Student: The target is a bacterial retroviral aspartyl protease: MPRVRNRRSASVGTFTSPLRIADVNGRQSREVEATVDTGAAYTVLPGRLLRELNVEPLGQRRLLLADGRRMNADIGEARATIDGETVTTLVIFGEDDAPPLLGAYTLEGLGLAVDPVEQRLVPAHLIMYQARLSPLPALA

The starting antibody Fv, numbered sequentially along each chain, is: VH: QVQLVQSGAEVKKPGASVKVSCKAFGYNTTNYDIHWVRQAPGQGLEWVGWINLNSGDTKYAQKFQGRVTMTRDTSISTAYMELSRLRSDDTAVYYCARFYYGPDGKYKAVWGQGTMVTVSS VL: DIQMTQSPSSVSASVGDRVTIACRASQDIGSSLNWYQQRPGKAPQLLIYAADNLGSGVPSRFSGSGSGTDFTLTINSLQPEDFATYYCQQDYGDEYTFGGGTKLEIK

Predicted structure:
Amino acid sequence: MPRVRNRRSASVGTFTSPLRIADVNGRQSREVEATVDTGAAYTVLPGRLLRELNVEPLGQRRLLLADGRRMNADIGEARATIDGETVTTLVIFGEDDAPPLLGAYTLEGLGLAVDPVEQRLVPAHLIMYQARLSPLPALA
Amino acid sequence: QVQLVQSGAEVKKPGASVKVSCKAFGYNTTNYDIHWVRQAPGQGLEWVGWINLNSGDTKYAQKFQGRVTMTRDTSISTAYMELSRLRSDDTAVYYCARFYYGPDGKYKAVWGQGTMVTVSS
Amino acid sequence: DIQMTQSPSSVSASVGDRVTIACRASQDIGSSLNWYQQRPGKAPQLLIYAADNLGSGVPSRFSGSGSGTDFTLTINSLQPEDFATYYCQQDYGDEYTFGGGTKLEIK
Repeated sequence: MPRVRNRRSASVGTFTSPLRIADVNGRQSREVEATVDTGAAYTVLPGRLLRELNVEPLGQRRLLLADGRRMNADIGEARATIDGETVTTLVIFGEDDAPPLLGAYTLEGLGLAVDPVEQRLVPAHLIMYQARLSPLPALA
Repeated sequence: QVQLVQSGAEVKKPGASVKVSCKAFGYNTTNYDIHWVRQAPGQGLEWVGWINLNSGDTKYAQKFQGRVTMTRDTSISTAYMELSRLRSDDTAVYYCARFYYGPDGKYKAVWGQGTMVTVSS
Repeated sequence: DIQMTQSPSSVSASVGDRVTIACRASQDIGSSLNWYQQRPGKAPQLLIYAADNLGSGVPSRFSGSGSGTDFTLTINSLQPEDFATYYCQQDYGDEYTFGGGTKLEIK
């Protein structure tokens, strides 16, 4: 199995945001108050919550934790809703009492970005509206 | 430090309408659901519905379909529940509440103080 | 519409007793069952969530069990502050229906 890192870079500011989580069929949902962590690639939710919502595990991924430890974790698909916008996103099954984390993959799918000054989520389209694409590939 | 504060008691006649407010304090966003639950004197808790404070989306208990309207004012973080064509059996304390999994991974319930609505001739 | 049936409707008990309260759902709700305590004149307070998890700050003398349709709240070694009304509530669907309540009175 390919290794999956759930730590991208140090996050800028930390705050919480509510999000509604449902299984891909949308039959039942729960509100979660999650810490917004743009340094995390994947959203992590309490495993008990995901099982109660009937989110199916798609398989295991080997994760590299921030403290250097490795663990296997189930990963699944769920519907995430913020401000009336919904995306199907990958989620990691955390421990049953895991702190909910809202990661970059889910935010990008919703078209949201962090305003670090006001510590809130904002639409990312203003940033993309001002950008121009180079006709040549750019090296990062 | 988060709390829900409701409007004061109301006395209404049968056939009238009542609108109860629930103002949220200590939240940095309005993107969450506010539930309404009522309790008639000496009776149990009865779920009325929910409204999302940001989007205005609602869900009502079937019993109240057609008589309840939930609205919100996002700018003041306030949810409203309006119940029309009041009957004497609508006399109850009306609570607002938020139910959610918190940042510590634990489920939480935050309730307003309740609003007594009395319907009498 | 999921109906929740609580029994008994009331129970008399003494400090130190063990009390069991039952709740039955009209359909399979998995573990999506919460328990609340309500003292007279106060808003309800969460005791148990997801059938068997203690709410924050809830004493360990409270416990929940069950799944599917049949659920139980147990209070071991009753204390004076436990004399209140208890409600189950399902949150399986979008509609959060409550049981009829169980009043626990001092004998």

Tutor: The structures and binding effects, however plausible, are computed predictions rather than measurements.

Student: What does heavy G102M do?

Tutor: This CDR-H3 glycine grazes target E33 and P100. The candidate ranks far worse than the starting design, which stays as the template, our running best. No reliable pose emerges, perhaps because the loop needs glycine's small size or flexibility.

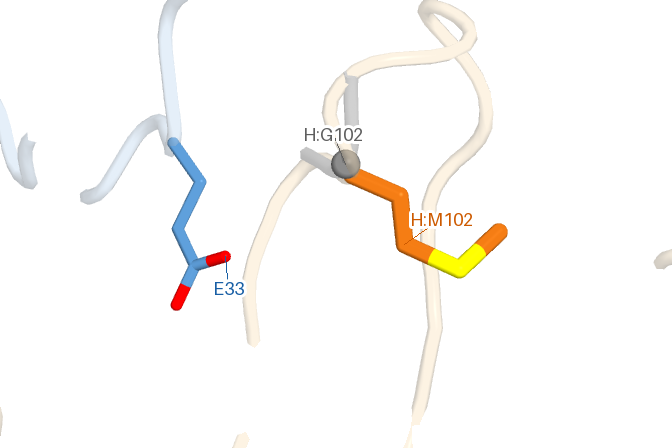
Heavy G102M beside target E33, with the old side chain gray, the new one orange and target residues blue. Only one of the repeated predictions is pictured each time, with dashes for its possible hydrogen bonds; the text goes by what most predictions agree on, which may be fewer bonds.

Student: And heavy F99R, in the same loop?

Tutor: The phenylalanine only brushes target E31. Replacing it is predicted to be very harmful, and the antibody cannot be placed with confidence. The ring may support the loop's shape in a way charged arginine cannot.

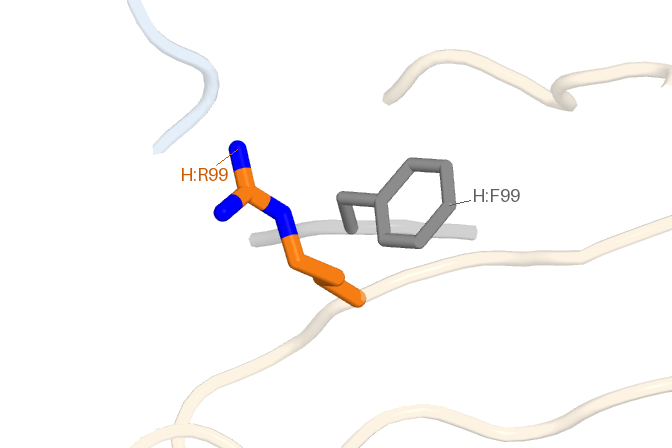
Heavy F99R overlaid on the template's pose, with no target residue close enough to draw.

Student: What about heavy Y32I with light D91W?

Tutor: Heavy Y32, in CDR-H1, scarcely reaches target E31. Light D91, in CDR-L3, holds target R30 through a salt bridge, packing and a backbone hydrogen bond. This candidate ranks better and becomes the template. Heavy I32 packs against target P18, while light W91 keeps the backbone bond and lies against target R30 and E52. Added packing may outweigh the lost salt bridge, but neither mutation can be credited alone.

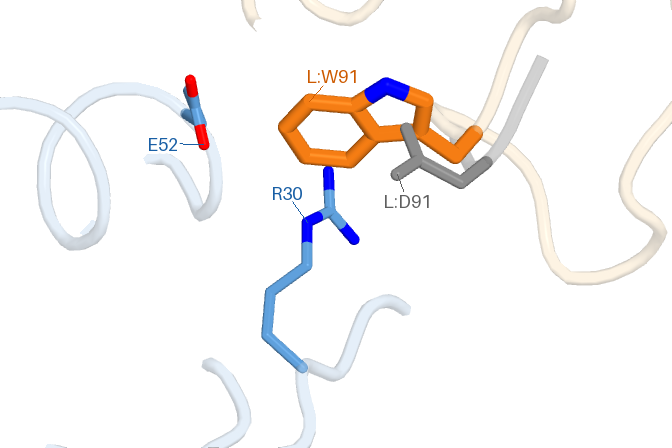
Light D91W with target R30 and E52.

Student: How does heavy R98P fare?

Tutor: This CDR-H3 arginine forms salt bridges with target E31 and E33. The predicted effect is strongly negative, leaving no dependable pose. Proline removes the charge that complements this acidic strand and may also distort the loop.

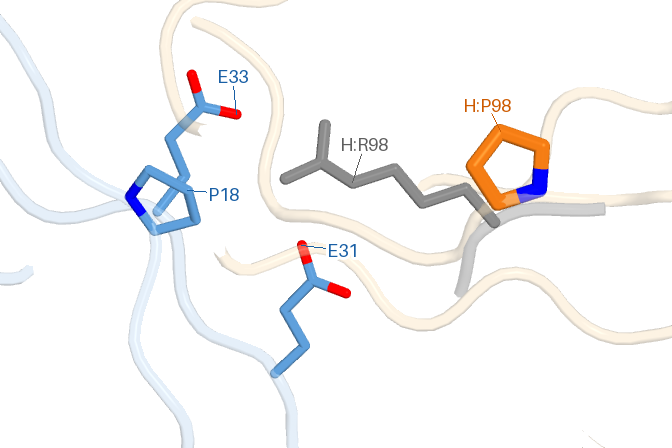
Heavy R98P overlaid on the template's pose, with target P18, E31 and E33.

Student: Suppose heavy I32Y comes with heavy Y100I?

Tutor: Heavy I32 rests on target P18, and heavy Y100, in CDR-H3, on target E31 and E33. The pair ranks far worse, and its placement is uncertain. Branched isoleucine may substitute poorly for a flat ring across the strand, though the reversion at heavy position 32 could contribute.

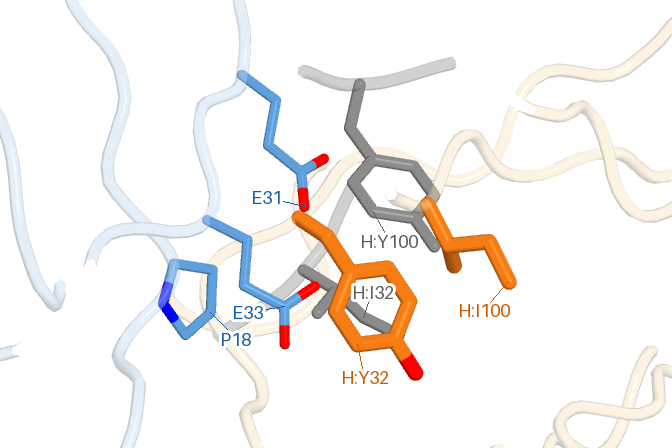
Heavy Y100I and I32Y overlaid on the template's pose, with target P18, E31 and E33.

Student: And heavy I32K with light Y92N?

Tutor: The isoleucine contacts target P18, while light Y92, in CDR-L3, leans against target Q28. Together the mutations are predicted to impair binding severely, with no trustworthy pose. Both trade packing surfaces for more polar side chains, so either could be responsible.

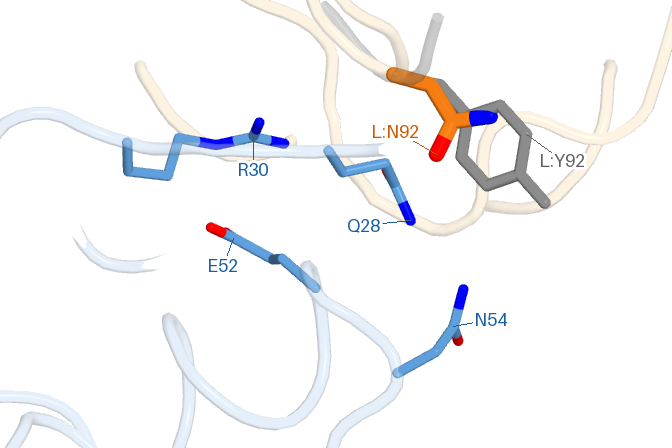
Light Y92N overlaid on the template's pose, with target Q28, R30, E52 and N54.

Student: What happens with heavy N54S?

Tutor: This CDR-H2 asparagine hydrogen-bonds to target D83. Serine is predicted to improve binding, and it joins the template. It keeps that bond, and heavy N31 gains one to the backbone of target D83. The shorter side chain plausibly lets the neighboring loop settle closer.

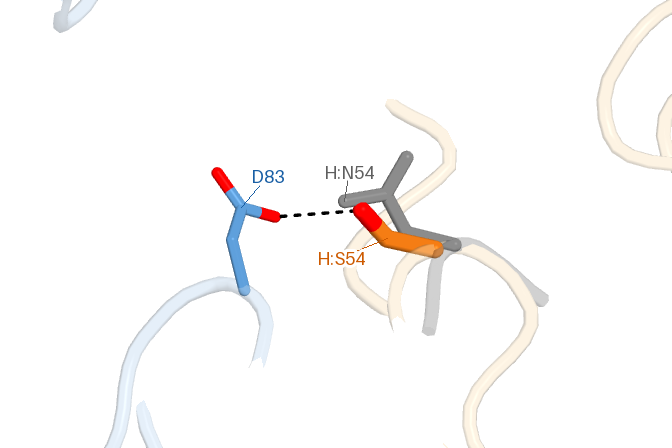
Heavy N54S with target D83.

Student: How about heavy Y100F with light W91N?

Tutor: Heavy Y100 lies across target E31 and E33, and light W91 has packing and a backbone hydrogen bond with target R30. The candidate ranks worse. It adopts a different pose, where heavy F100 has no stable contact and light N91 merely skims target G26 through S29. Losing the tyrosine hydroxyl, the broad tryptophan ring or both may be the cause.

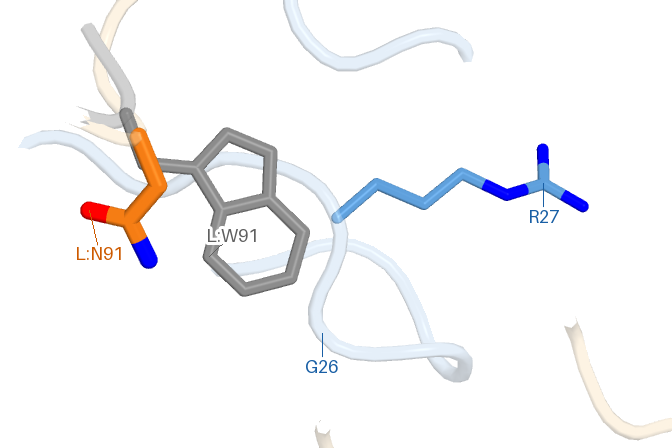
Light W91N near target G26 and R27, with the template overlaid on the candidate's pose.

Student: What of heavy S54N with heavy G105S?

Tutor: Heavy S54 hydrogen-bonds to target D83, while heavy G105, in CDR-H3, lightly touches target P46 and D97 through P100. The combination is predicted to be very harmful. Heavy N54 keeps its bond, and heavy S105 packs against target D97 and bonds to its backbone, but light A50 loses its packing with target R48. Undoing the helpful serine probably explains some of this, and replacing glycine may strain the fit.

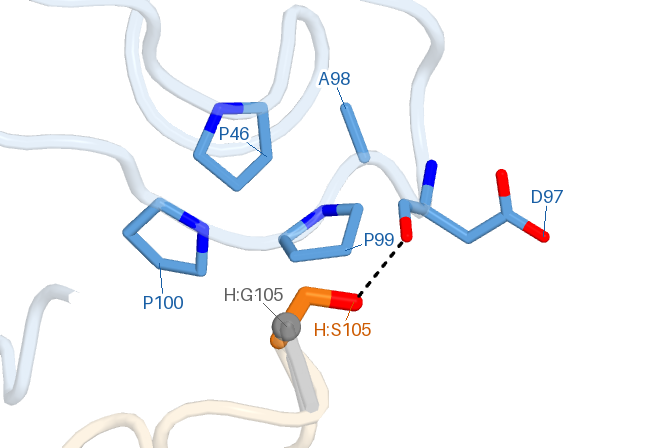
Heavy G105S with target P46 and D97 through P100.

Student: What does light S32R do?

Tutor: This CDR-L1 serine sits at the fringe of target R30 and E52. Arginine ranks far worse and yields no convincing pose. A long, positive side chain may be crowded here, or repelled by target R30.

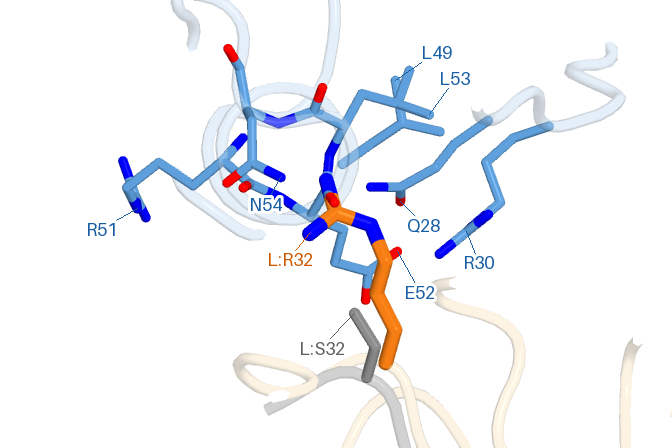
Light S32R overlaid on the template's pose, with target residues including R30, R51 and E52.

Student: And light Y92F?

Tutor: In the current template, the tyrosine makes a backbone hydrogen bond with target Q28. The mutation is predicted to be harmless, ranking about the same, so the template keeps tyrosine. Phenylalanine packs against target Q28, suggesting that the hydroxyl is dispensable.

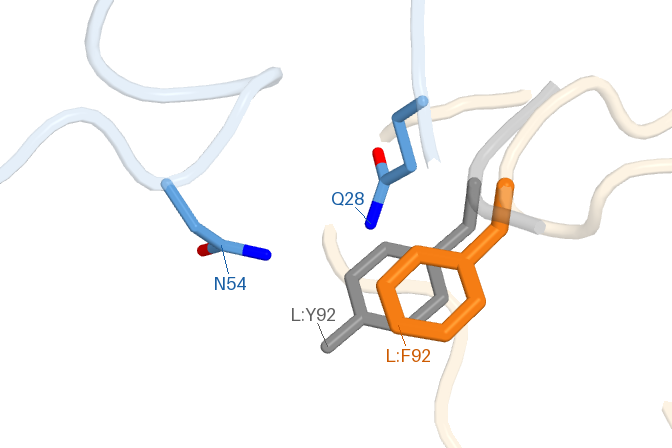
Light Y92F with target Q28 and N54.

Student: How does heavy T29R compare?

Tutor: This CDR-H1 threonine nestles against target P18. The predicted effect is strongly negative. Arginine packs against target S17, P18 and L121, and heavy I32 gains packing with target E31. These added contacts do not explain the loss.

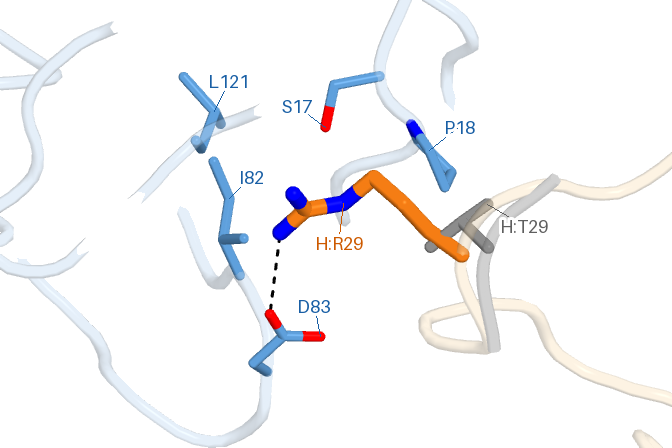
Heavy T29R with target S17, P18, I82, D83 and L121.

Student: What about heavy Y100A by itself?

Tutor: The tyrosine covers target E31 and E33. Alanine is predicted to impair binding greatly. It makes no lasting contact, the pose shifts, and heavy P103 loses its packing with target T16. This isolates the position and suggests that the large side chain helps seat CDR-H3 on the strand.

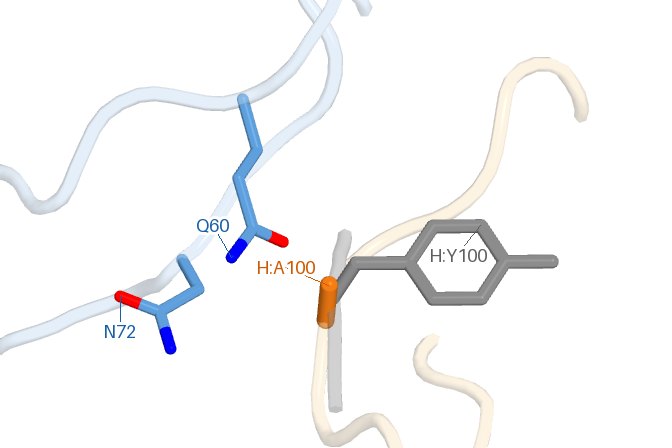
Heavy Y100A near target Q60 and N72, with the template overlaid on the candidate's pose.

Student: And heavy N31Q with light Y49M?

Tutor: Heavy N31, in CDR-H1, hydrogen-bonds to the backbones of target P18 and D83 and packs against the latter. Light Y49, in the framework, just brushes target R48. This candidate ranks far worse. Neither new residue holds a contact, the pose moves, and the light chain loses interactions with target R48 and R30. Glutamine may be too long for asparagine's bonding geometry, but methionine's share is unknown.

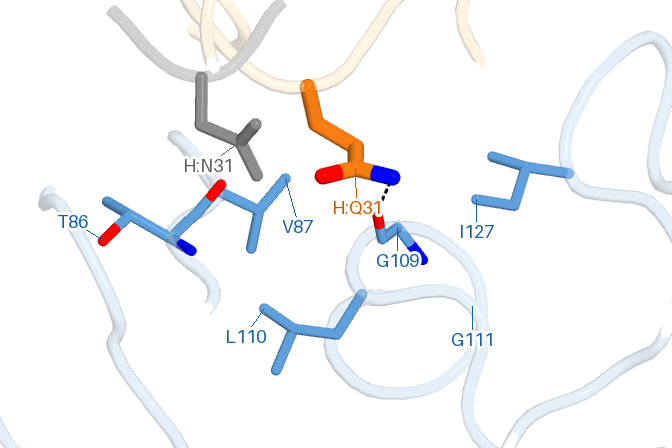
Heavy N31Q near target residues including T86, V87 and L110, with the template overlaid on the candidate's pose.

Student: What happens when heavy T29Y accompanies light N53Q?

Tutor: Heavy T29 meets target P18, and light N53, in CDR-L2, hydrogen-bonds to target R48. The pair is predicted to be very harmful, with no well-defined pose. Both side chains grow, so crowding or a misplaced amide could be responsible.

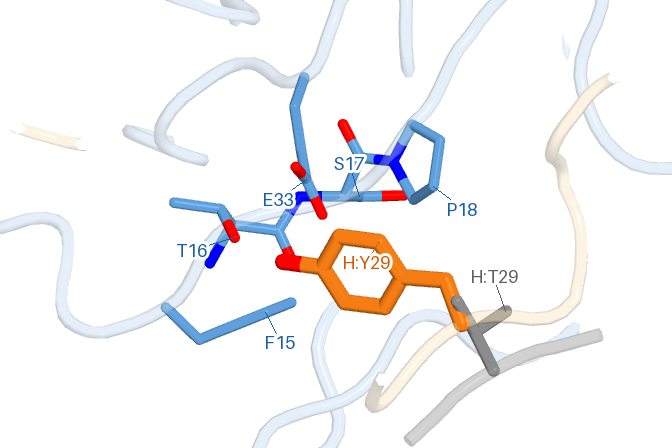
Heavy T29Y overlaid on the template's pose, with target F15 through P18 and E33.

Student: How about light G93D?

Tutor: This CDR-L3 glycine makes only glancing contact with target Q28. Aspartate ranks far worse. It finds no steady partner, and packing disappears between heavy W50 and target R20, and between light A50 and target R48. Such distant losses suggest that a change in the loop disturbs the wider fit.

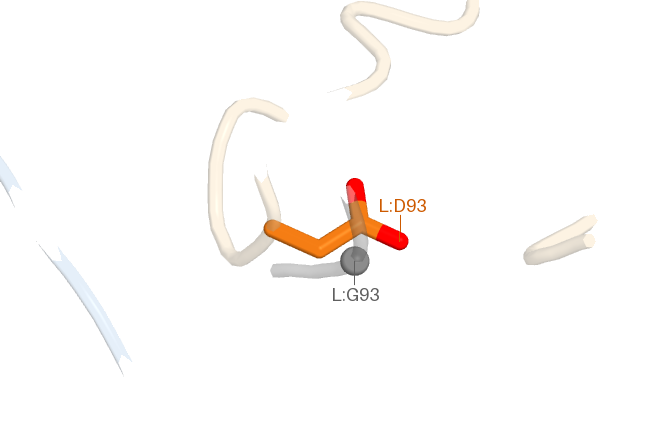
Light G93D, with the template overlaid on the candidate's pose and no target residue close enough to draw.

Student: And heavy Y100V with light W91D?

Tutor: Heavy Y100 rests on target E31 and E33, while light W91 packs against target R30 and forms a backbone hydrogen bond with it. The predicted effect is strongly negative, and the pose is unresolved. Losing both aromatic surfaces is the likely reason, though their contributions cannot be separated.

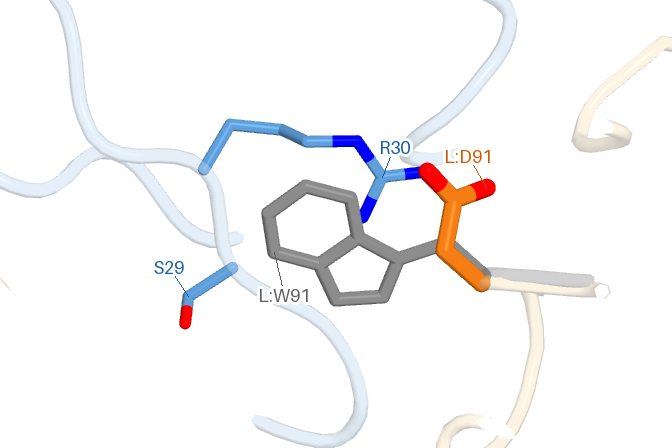
Light W91D overlaid on the template's pose, with target S29 and R30.

Student: Which candidate is best overall?

Tutor: The template carrying heavy Y32I, heavy N54S and light D91W ranks far better than the start and has a confidently predicted interface. Its sequence is: VH: QVQLVQSGAEVKKPGASVKVSCKAFGYNTTNIDIHWVRQAPGQGLEWVGWINLSSGDTKYAQKFQGRVTMTRDTSISTAYMELSRLRSDDTAVYYCARFYYGPDGKYKAVWGQGTMVTVSS VL: DIQMTQSPSSVSASVGDRVTIACRASQDIGSSLNWYQQRPGKAPQLLIYAADNLGSGVPSRFSGSGSGTDFTLTINSLQPEDFATYYCQQWYGDEYTFGGGTKLEIK

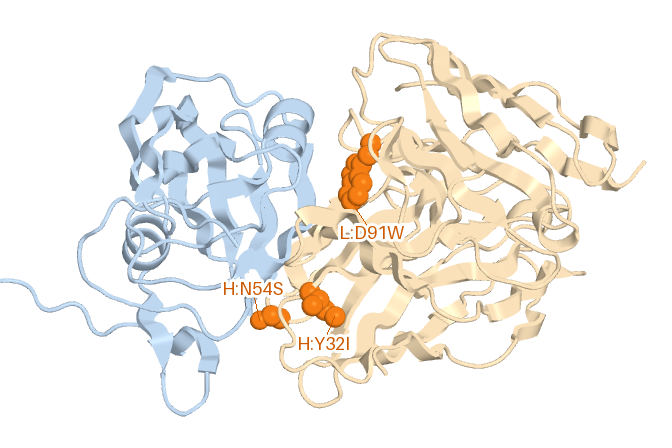
The final complex, with the target pale blue, the antibody pale orange and side chains that differ from the start as orange spheres.

Student: What does this target want from a binder?

Tutor: The predictions favor a CDR-H3 seated along target E31 to E33, with a positive charge at heavy R98, a tyrosine ring at heavy Y100 and backbone pairing from heavy Y101. Around target P18 and D83, they favor compact polar residues at heavy T29, N31 and S54. They also favor, as a pair, hydrophobic heavy I32 and aromatic light W91, the latter against target R30. Light N53 supplies a hydrogen bond to target R48, and light position 92 accepts tyrosine or phenylalanine.

They disfavor replacing the glycines at heavy 102 and light 93, and possibly heavy 105, or putting arginine at heavy 29, heavy 99 or light 32, even where the existing residue hardly meets the target.